A nanobody against a Gcp-like domain

The starting design is a nanobody of 119 residues, set against a largely helical face of a Gcp-like domain-containing protein from Alphaproteobacteria. All structures and binding outcomes here are computational estimates, and none has been measured. Numbering is sequential along each chain and follows no antibody scheme.

Target: MKFLALDVSLSHLIMIYGDLNNLYYKKSVPLNKDRAGLMFSNLEHMLSELQINLASLDILFSSVGPGNFNGIRISLSLIKGLAISNNTRLAGISSLELLSRSFINKNNKNICTFIKASPGFYYMEIYNNLYTSLSTPKLINLKQGIKFPFPDTEIVFVGNDVKKLSKCIKFKGQKINIVSPTPESLYYLVKDKIINNEFMDASPQYLREVNASKPSLWKRKPIVS

Starting nanobody: QVKLEESGGGLVQAGRSLRLSCAASEHTFRNAITGWFRQAPGKERESVAVILPPDGFISYADSVKGRFTISRDNAKKTLYLQMNSLKPEDTAVYYCAALGISKKLKLSWGQGTQVTVSS

Co-folded model of the target and the binder:
């Protein structure tokens, strides 16, 4: 089983090509203002290095967010375009789950994962030590504070902006700041999803604010990268 | 084999407009990722504007946003770039490109059309 996977939801373009036994291509580059051009040039580089046959691809993966809206849309559109000729299977990847798996959890703690949204707002999800979600993903407003269902000794804070977040929320447990996942973390997550037959829709994930007075779908402009 | 041919380039004074066209030999733009790219002398190729399937989402380079408009006519198998308020820094060879219009994973590129903007 051969697959291609992309993540463009955070600070880097991550592109991998492999199967359950081997990672044949890996790339991680910082995003720039020309996300579409960056994606095209790195796709062209991969194709020049490898003789990939589209008909041999069994699954195409893309992160669905939450995160950089334009990056997510470009990545999803790329895999949809690649799938057309052979009706290749498409699957989504949670950006929160990807980031939650991007560190070594030595003490088997529960994981509270954060992705920076707009100023004062973070996407958040809580996982157990087996990476099973214990919550729904949510958009959190820092002005309203956050309570955790576990003692600080049983939670690790993981996120792409945890240094700044931790100045706004009192938390004495372990904190891990991860600017970007790695090609290897994406590869192992994708393998796990294939082995366990756990596929989410290849559609953008939009999150609403917790405790909002009325439901809203919102998007935010990229802040950096 | 898919062939892409650009036209509409030329020499133009700053502040003026040009419209580039890209004709495809086959009717495959409908579901393809398509766009305009440019390469100035001594620089790497950069994206100008891209249309992403299936939603038709359009991404513009910051340097052309508000001045350039990408569009396509699927019936005519043609991709367009309307370039308004041209600047000398827009001088480049402009290429159209498409992905997903053939059975193989391959970017298809036109041969390019020169746009020269004089001050």
């Amino acid at each position: 089983m051969k697959f291609l996977a992309l993540d463009v939801s955070l600070s880097h373009l991550i592109m991998i090509y492999g199967d359950l036994n081997n990672l044949y291509y890996k790339k991680s580059v910082p995003l720039n203002k020309d996300r579409a051009g960056l994606m095209f040039s790195n796709l062209e580089h991969m194709l020049s290095e490898l003789q990939i046959n589209l008909a041999s691809l069994d699954i195409l993966f893309s992160s669905v967010g939450p995160g950089n809206f334009n990056g997510i849309r470009i990545s999803l559109s790329l895999i949809k375009g690649l799938a057309i000729s052979n009706n290749t299977r498409l699957a989504g990847i949670s950006s929160l789950e990807l980031l939650s798996r991007s560190f070594i959890n030595k003490n088997n703690k529960n994981i509270c994962t954060f992705i920076k949204a707009s100023p004062g707002f973070y996407y958040m999800e809580i996982y157990n030590n087996l990476y099973t979600s214990l919550s729904t993903p949510k958009l959190i407003n820092l002005k309203q504070g956050i309570k955790f269902p576990f003692p600080d000794t049983e939670i690790v804070f993981v996120g792409n902006d945890v240094k700044k977040l931790s100045k706004c929320i009192k938390f004495k447990g372990q904190k891990i700041n991860i600017v970007s996942p790695t090609p290897e973390s994406l590869y192992y997550l994708v393998k796990d999803k294939i082995i366990n037959n756990e596929f989410m829709d290849a559609s953008p994930q939009y999150l609403r604010e917790v405790n909002a007075s009325k439901p809203s779908l919102w998007k935010r402009k990229p802040i950096v990268s | 084999q898919v062939k892409l041919e650009e036209s509409g380039g030329g020499l133009v004074q700053a502040g003026r407009s040009l419209r580039l066209s890209c004709a495809a030999s086959e009717h495959t733009f409908r579901n393809a990722i398509t766009g305009w790219f440019r390469q100035a002398p001594g620089k790497e190729r950069e994206s100008v504007a891209v249309i992403l399937p299936p939603d038709g989402f359009i991404s513009y380079a910051d340097s052309v946003k508000g001045r350039f408009t990408i569009s396509r006519d699927n019936a005519k198998k043609t991709l367009y770039l309307q370039m308004n308020s041209l600047k000398p820094e827009d001088t480049a060879v402009y290429y159209c490109a498409a992905l997903g219009i053939s059975k193989k994973l391959k970017l298809s590129w036109g041969q390019g059309t020169q746009v020269t903007v004089s001050s």

The binder's Ile33, Phe37, Val50 and Leu107 gather around target Phe40. CDR2 lies along the target helix bearing Arg73, Ile74 and Ser77, while CDR3 covers a hydrophobic patch that includes target Leu47, Leu54 and Leu82. Framework Ser47 hydrogen bonds to target Asp34. Each step is compared with the baseline, the best design up to that point.

The first step changes binder Asn31 to Asp, Asp55 to Ser and Leu99 to Gln. The original residues respectively touch target Ile84, form a salt bridge with Arg73 and rest on Leu82. As for binding, the prediction is far worse, and the baseline stays. The variant has no reliable pose. Added charge and polarity beside hydrophobic residues may be costly, but the three effects cannot be separated.

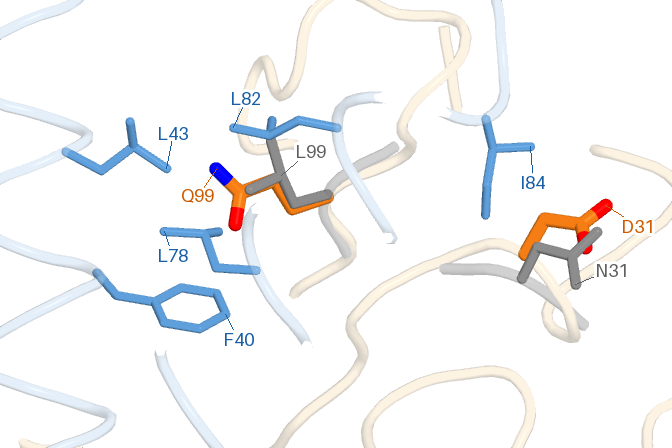
Leu99 to Gln and Asn31 to Asp, laid onto the earlier pose near target Leu82 and Ile84, with old side chains gray, new ones orange and target residues blue. In every panel, a dashed line is a polar contact in that particular model; a bond that most other predictions lack is treated as absent in the text.

Binder Pro53, which only grazes target Ser77 and Gly81 from CDR2, next becomes Val. The variant is probably indistinguishable from the baseline in computed binding and is not kept. Val53 meets target Ile84 and makes a backbone hydrogen bond with Gly81, but the binder loses the Asp55 salt bridge and the contact of Val50 with target Ala36. These gains and losses may cancel.

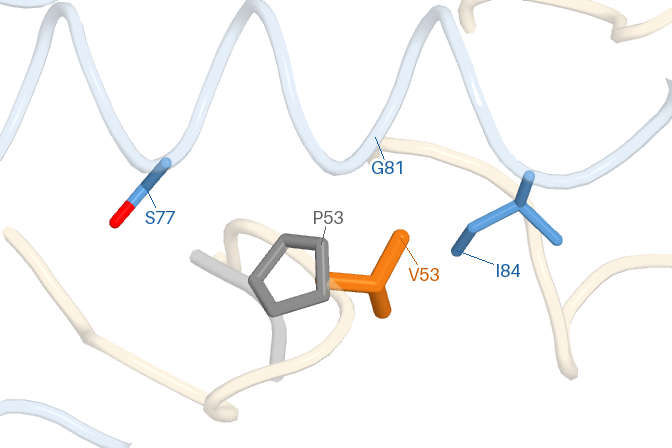
Pro53 to Val, with target Ser77, Gly81 and Ile84.

Step three combines Leu52 to Asp, Asp55 to Tyr and Leu105 to Val. Binder Leu52 lies on target Ile74 and Ser77, Asp55 pairs with Arg73, and Leu105 fills the patch of target Leu47, Ile52, Leu54 and Leu82. Following these substitutions, the binder is predicted to bind far more weakly, and they are dropped. No dependable pose emerges. Burying a carboxylate against target Ile74 and shortening the side chain in the patch are both plausible penalties.

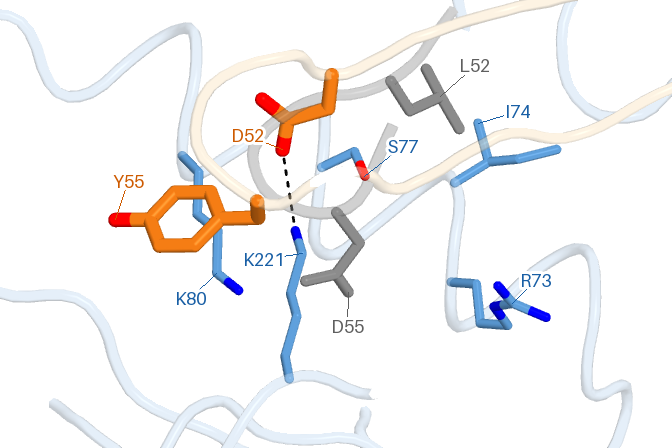
Asp55 to Tyr and Leu52 to Asp, with target Arg73, Ile74, Ser77 and Lys80.

In step four, binder Asn31, against target Ile84, becomes Trp; Leu99, against Leu82, becomes Ala; and Ser102, at the edge of Ser85, becomes His. The predicted change in binding is a decrease, so the baseline holds. Trp31 and His102 reach the same partners as before, whereas Ala99 has no steady partner. Binder Ile33 also leaves target Leu78 and the salt bridge opens, which may outweigh new CDR2 contacts with target Gly81 and Ile84.

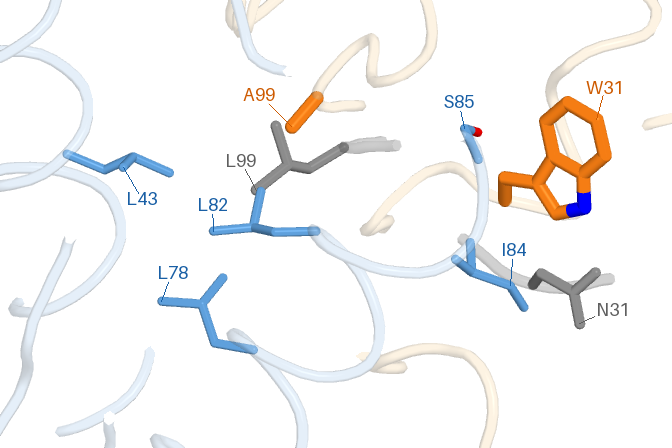
Asn31 to Trp and Leu99 to Ala, with target Leu78, Leu82 and Ile84.

Binder Leu107, which sits against target Phe40 and Glu44, is then changed to Ile. The modelled binder ends up binding about as well as before, and Leu is retained. Ile keeps both contacts, suggesting that this site accepts either shape of a medium-sized aliphatic side chain.

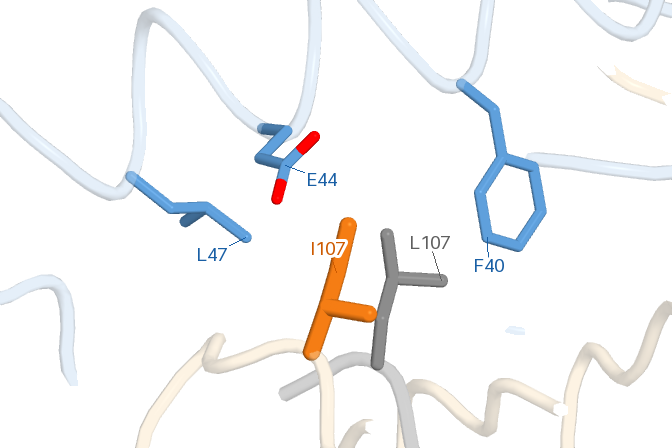
Leu107 to Ile, with target Phe40, Glu44 and Leu47.

Step six changes binder Pro54, which rests on target Lys80, to Leu. Computed binding is probably looser than the baseline's, and the substitution is set aside. The pose becomes too uncertain to assign contacts. A larger hydrophobic side chain may fit poorly at this part of CDR2.

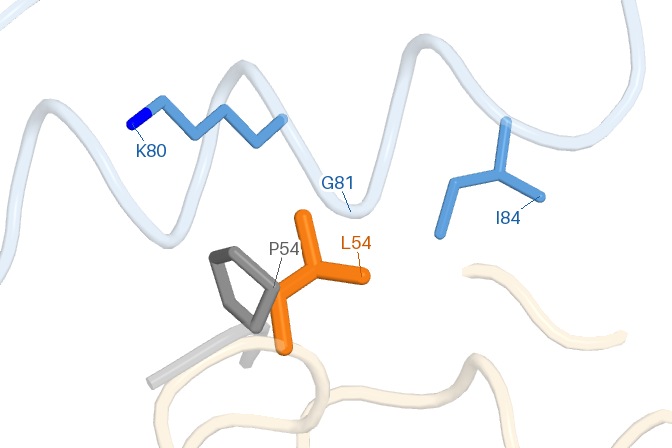
Pro54 to Leu, with target Lys80, Gly81 and Ile84.

Binder Ser59, which brushes target Ala36 and Ile74, becomes Trp in step seven. With this substitution the binder is expected to bind more weakly, so Ser stays. The indole lies against target Asp34, Ala36 and Ile74, but binder Val50 loses Ala36, Leu107 loses Phe40 and the salt bridge breaks. The large ring appears to win its contacts at the expense of existing ones.

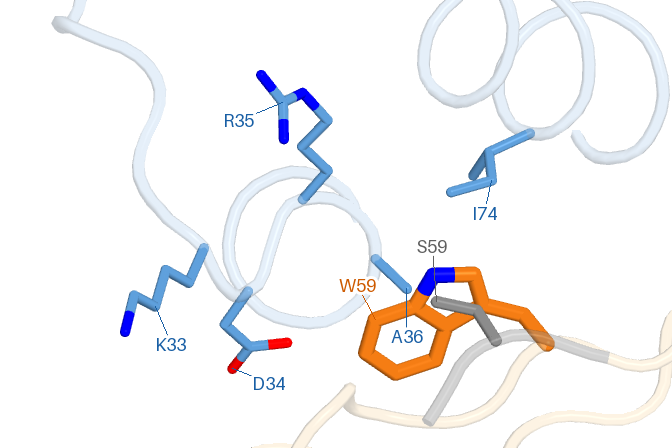
Ser59 to Trp, with target Asp34, Ala36 and Ile74.

Step eight changes Ala32 to Val at a CDR1 position with no steady target contact. Predicted binding increases, and the variant becomes the baseline. Val32 makes no steady contact either, but binder Pro53 now meets target Gly81 and Ile101 gains a backbone hydrogen bond to target Ser85, while the salt bridge to Arg73 is lost. The benefit is presumably indirect, perhaps through the way Val supports the neighbouring loops.

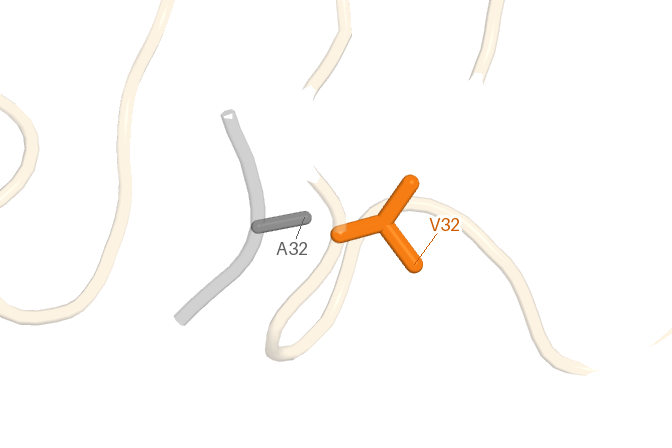
Ala32 to Val, with no target residue close enough to draw.

The ninth step brings Phe57 to Tyr, Ile58 to Gln and Leu105 to Gly. In the baseline, binder Phe57 lies on target Arg73 and Ile74, Ile58 has no regular partner, and Leu105 touches target Leu47 and Leu54. The model has this variant binding worse, and it is discarded. The pose shifts, and although Tyr57 hydrogen bonds to target Asn70, Gly105 scarcely reaches the two leucines and Val50 leaves target Phe40. Emptying the hydrophobic patch is a likely cost, though it is not tested alone.

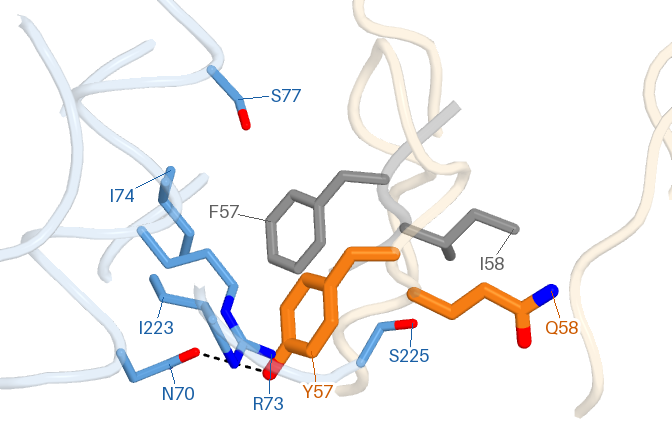
Phe57 to Tyr and Ile58 to Gln, with target Asn70, Arg73 and Ile74.

Binder Pro54, now touching target Lys80 and Ile84, is next changed to Val. This is predicted to be a looser binder than the baseline and is not adopted. Val keeps both partners, but binder Ser47 loses a hydrogen bond to the backbone of target Gly37, while Leu105 gains one to target Ile52. The contacts give no clear explanation, though Val and Leu together suggest that branched hydrophobic residues suit position 54 poorly.

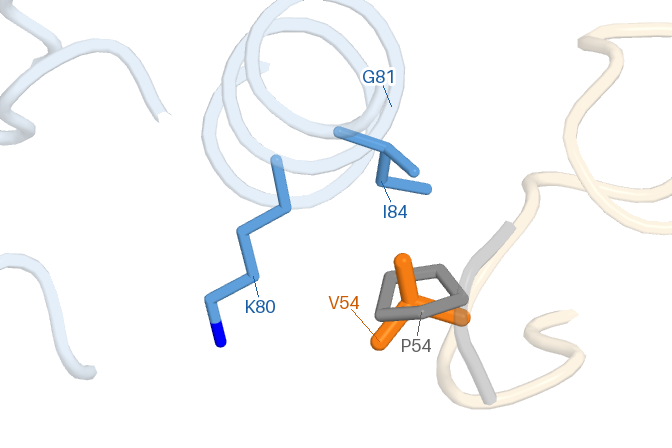
Pro54 to Val, with target Lys80, Gly81 and Ile84.

Step eleven changes binder Phe57, on target Arg73 and Ile74, to Ile. The binder is then computed to hold the target more weakly, so Phe remains. Ile57 only skims target Arg73 and Ser77, and hydrogen bonds to target Gly37 and Ser85 disappear, despite a new salt bridge from Asp55 to target Lys80. A flat aromatic ring probably covers the long arginine side chain better than Ile can.

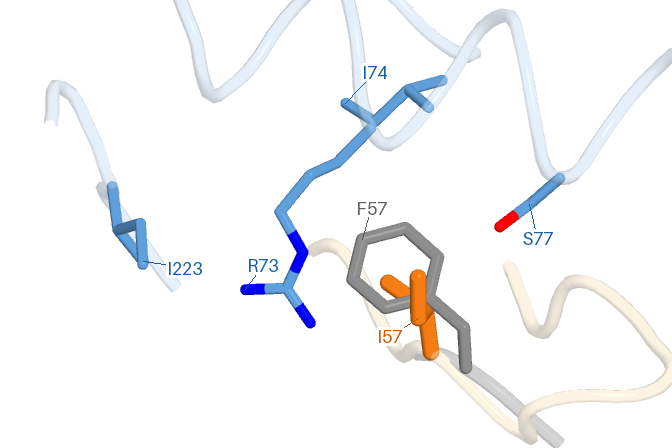
Phe57 to Ile, with target Arg73, Ile74 and Ser77.

Binder Leu52, against target Ile74 and Ser77, becomes Thr in step twelve. The prediction shows no real change in binding, and the baseline stands. Thr keeps Ser77 but gives up Ile74. New contacts elsewhere, including Leu99 with target Leu82 and a hydrogen bond from Lys104 to target Gln51, may compensate.

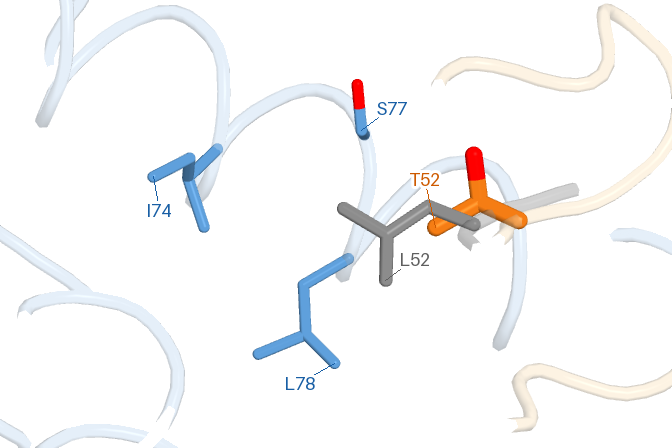
Leu52 to Thr, with target Ile74, Ser77 and Leu78.

Step thirteen changes Ser102 to Asp at a CDR3 position that just reaches target Leu54. Modelled binding ends up much as before, and the substitution is not carried forward. Asp102 has no steady partner, so its charge probably stays in solvent. Binder Ile101 loses its hydrogen bond to target Ser85 at little apparent cost.

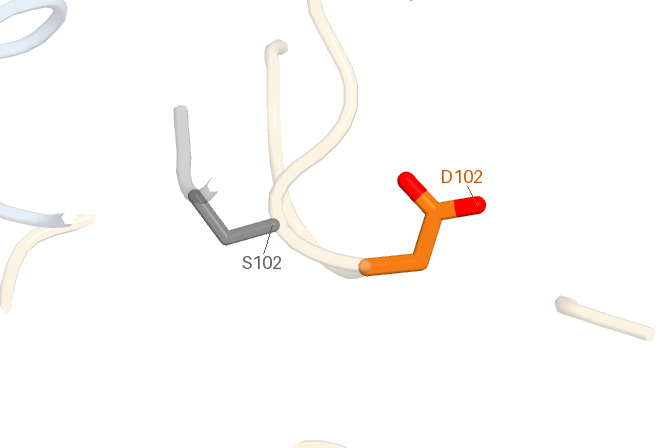
Ser102 to Asp, with the old binder laid onto the new pose and no target residue close enough to draw.

Step fourteen joins Leu52 to Ile, Pro54 to Ser and Leu99 to Gly. These binder residues respectively touch target Ile74 and Ser77, Lys80 and Ile84, and Leu43. The variant is predicted to bind more tightly and becomes the baseline, retaining Val32. In a shifted pose, binder Ile52 spans target Arg73, Ile74 and Ser77, Ser54 has no steady contact, and Gly99 lightly touches Phe40, Leu78, Gly81 and Leu82. Binder Ile33 gains target Ile74 and Ser77, and the salt bridge to Arg73 returns, though Val50 leaves target Phe40. Removing bulk may let the binder settle differently against the helix, but the credit belongs to the combination.

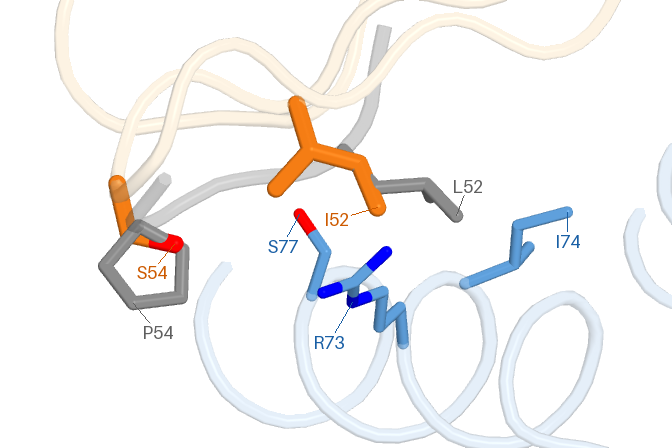
Leu52 to Ile and Pro54 to Ser, with the old binder laid onto the new pose beside target Arg73, Ile74 and Ser77.

Next come Ile33 to Met, Ile52 to Val and Gly99 to Leu. Binder Ile33 contacts target Phe40, Ile74, Ser77 and Leu78, with a backbone hydrogen bond to Ser77; binder Ile52 and Gly99 sit as just described. Following these substitutions, predicted binding is far weaker, and none is kept. Met33 loses the hydrogen bond, Val52 loses target Arg73, and Leu99 presses on target Leu43, Leu78 and Leu82. Binder Ala97 and Trp109 both leave target Phe40, so the added bulk may prop the surfaces apart, although no single substitution can be blamed.

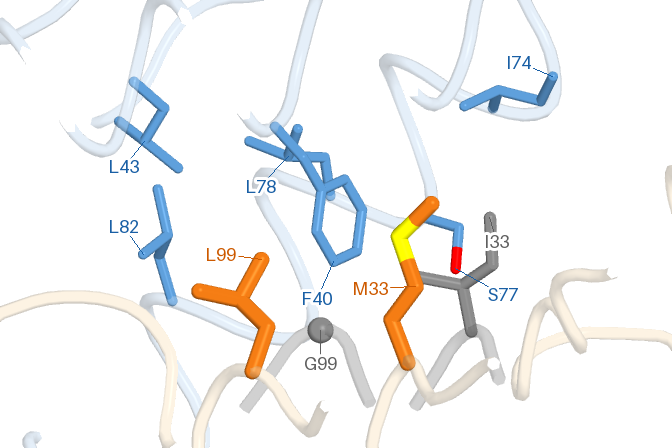
Ile33 to Met and Gly99 to Leu, with target Phe40, Leu43, Leu78 and Leu82.

Step sixteen changes binder Ile101, which lies against target Leu47, Leu54 and Leu82, to Met. The computed effect is an increase in binding, and Met101 enters the baseline. It makes no steady target contact. Binder Asn31 regains target Ile84, while the salt bridge and a contact of Leu105 with target Gln51 are lost. These changes do not readily explain the gain.

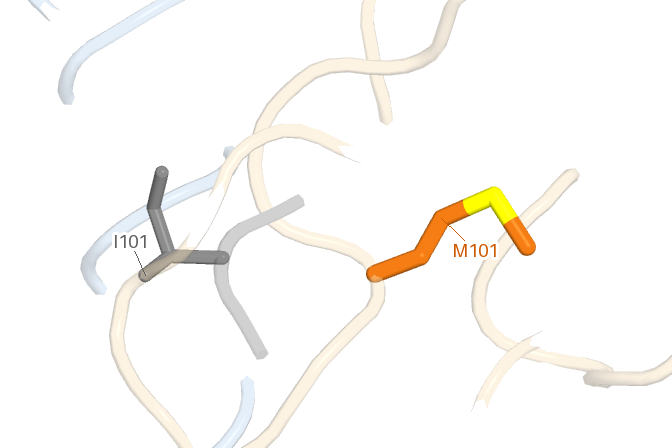
Ile101 to Met, with the old binder laid onto the new pose and no target residue close enough to draw.

Step seventeen makes Thr28 to Ser, Ser54 to Pro and Leu105 to Tyr. Binder Thr28 grazes target Ile84, Ser54 has no steady partner, and Leu105 occupies the patch of target Leu47, Ile52, Leu54 and Leu82. The binder ends up binding far worse in the prediction, leaving the baseline in place. Ser28 has no steady contact, Pro54 meets target Lys80, and Tyr105 moves toward target Phe40, Leu43 and Glu44, keeping only Leu47 of the patch. The pose shifts and binder Ile33 loses target Ile74, Ser77 and Leu78. The ring may be too large for the patch, though the restored proline could also contribute.

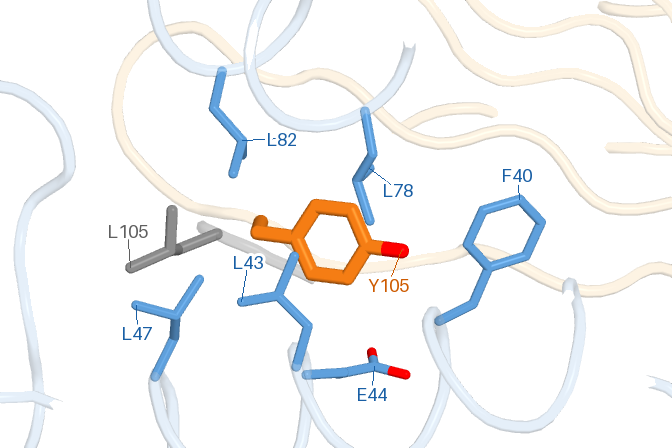
Leu105 to Tyr, with the old binder laid onto the new pose near target Phe40, Leu43, Glu44 and Leu47.

The best design overall is that of step sixteen, carrying Ala32 to Val, Leu52 to Ile, Pro54 to Ser, Leu99 to Gly and Ile101 to Met. It is predicted to bind far better than the starting nanobody, and its interface is modelled with confidence.

Final nanobody: QVKLEESGGGLVQAGRSLRLSCAASEHTFRNVITGWFRQAPGKERESVAVIIPSDGFISYADSVKGRFTISRDNAKKTLYLQMNSLKPEDTAVYYCAAGGMSKKLKLSWGQGTQVTVSS

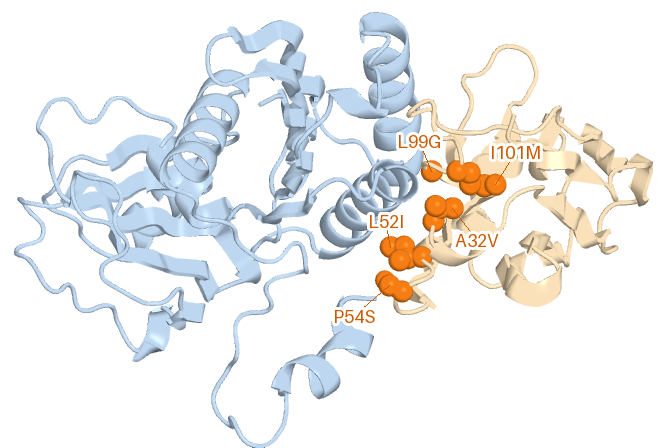
The whole final complex, with the target pale blue, the binder pale orange and side chains that differ from the start as orange spheres.

Against this target, the predictions favor closely fitted hydrophobic coverage. Target Phe40 is surrounded by binder Ile33, Phe37, Ala97, Leu107 and Trp109, with Ile an acceptable alternative at 107. The helix bearing target Arg73, Ile74 and Ser77 is served by binder Ile33, an uncharged residue such as Ile at 52 and Phe at 57. Binder Leu105 fills the patch around target Leu47 and Leu54, and every variant replacing it fares worse, although always alongside other substitutions. Hydrogen bonds from binder Ser47 to target Asp34 and from Trp109 to target Glu44 complete the interface, whereas the salt bridge to Arg73 appears dispensable.

The predictions also favor Val32 and Met101, probably for indirect reasons, and Ser54 and Gly99 when combined with Ile52. They weigh against Leu or Val at binder position 54, Ile at 57 and Trp at 59, and, less certainly, against charge or polarity added beside the target's hydrophobic residues. A side chain that adds contacts of its own is worth little here if it displaces its neighbours.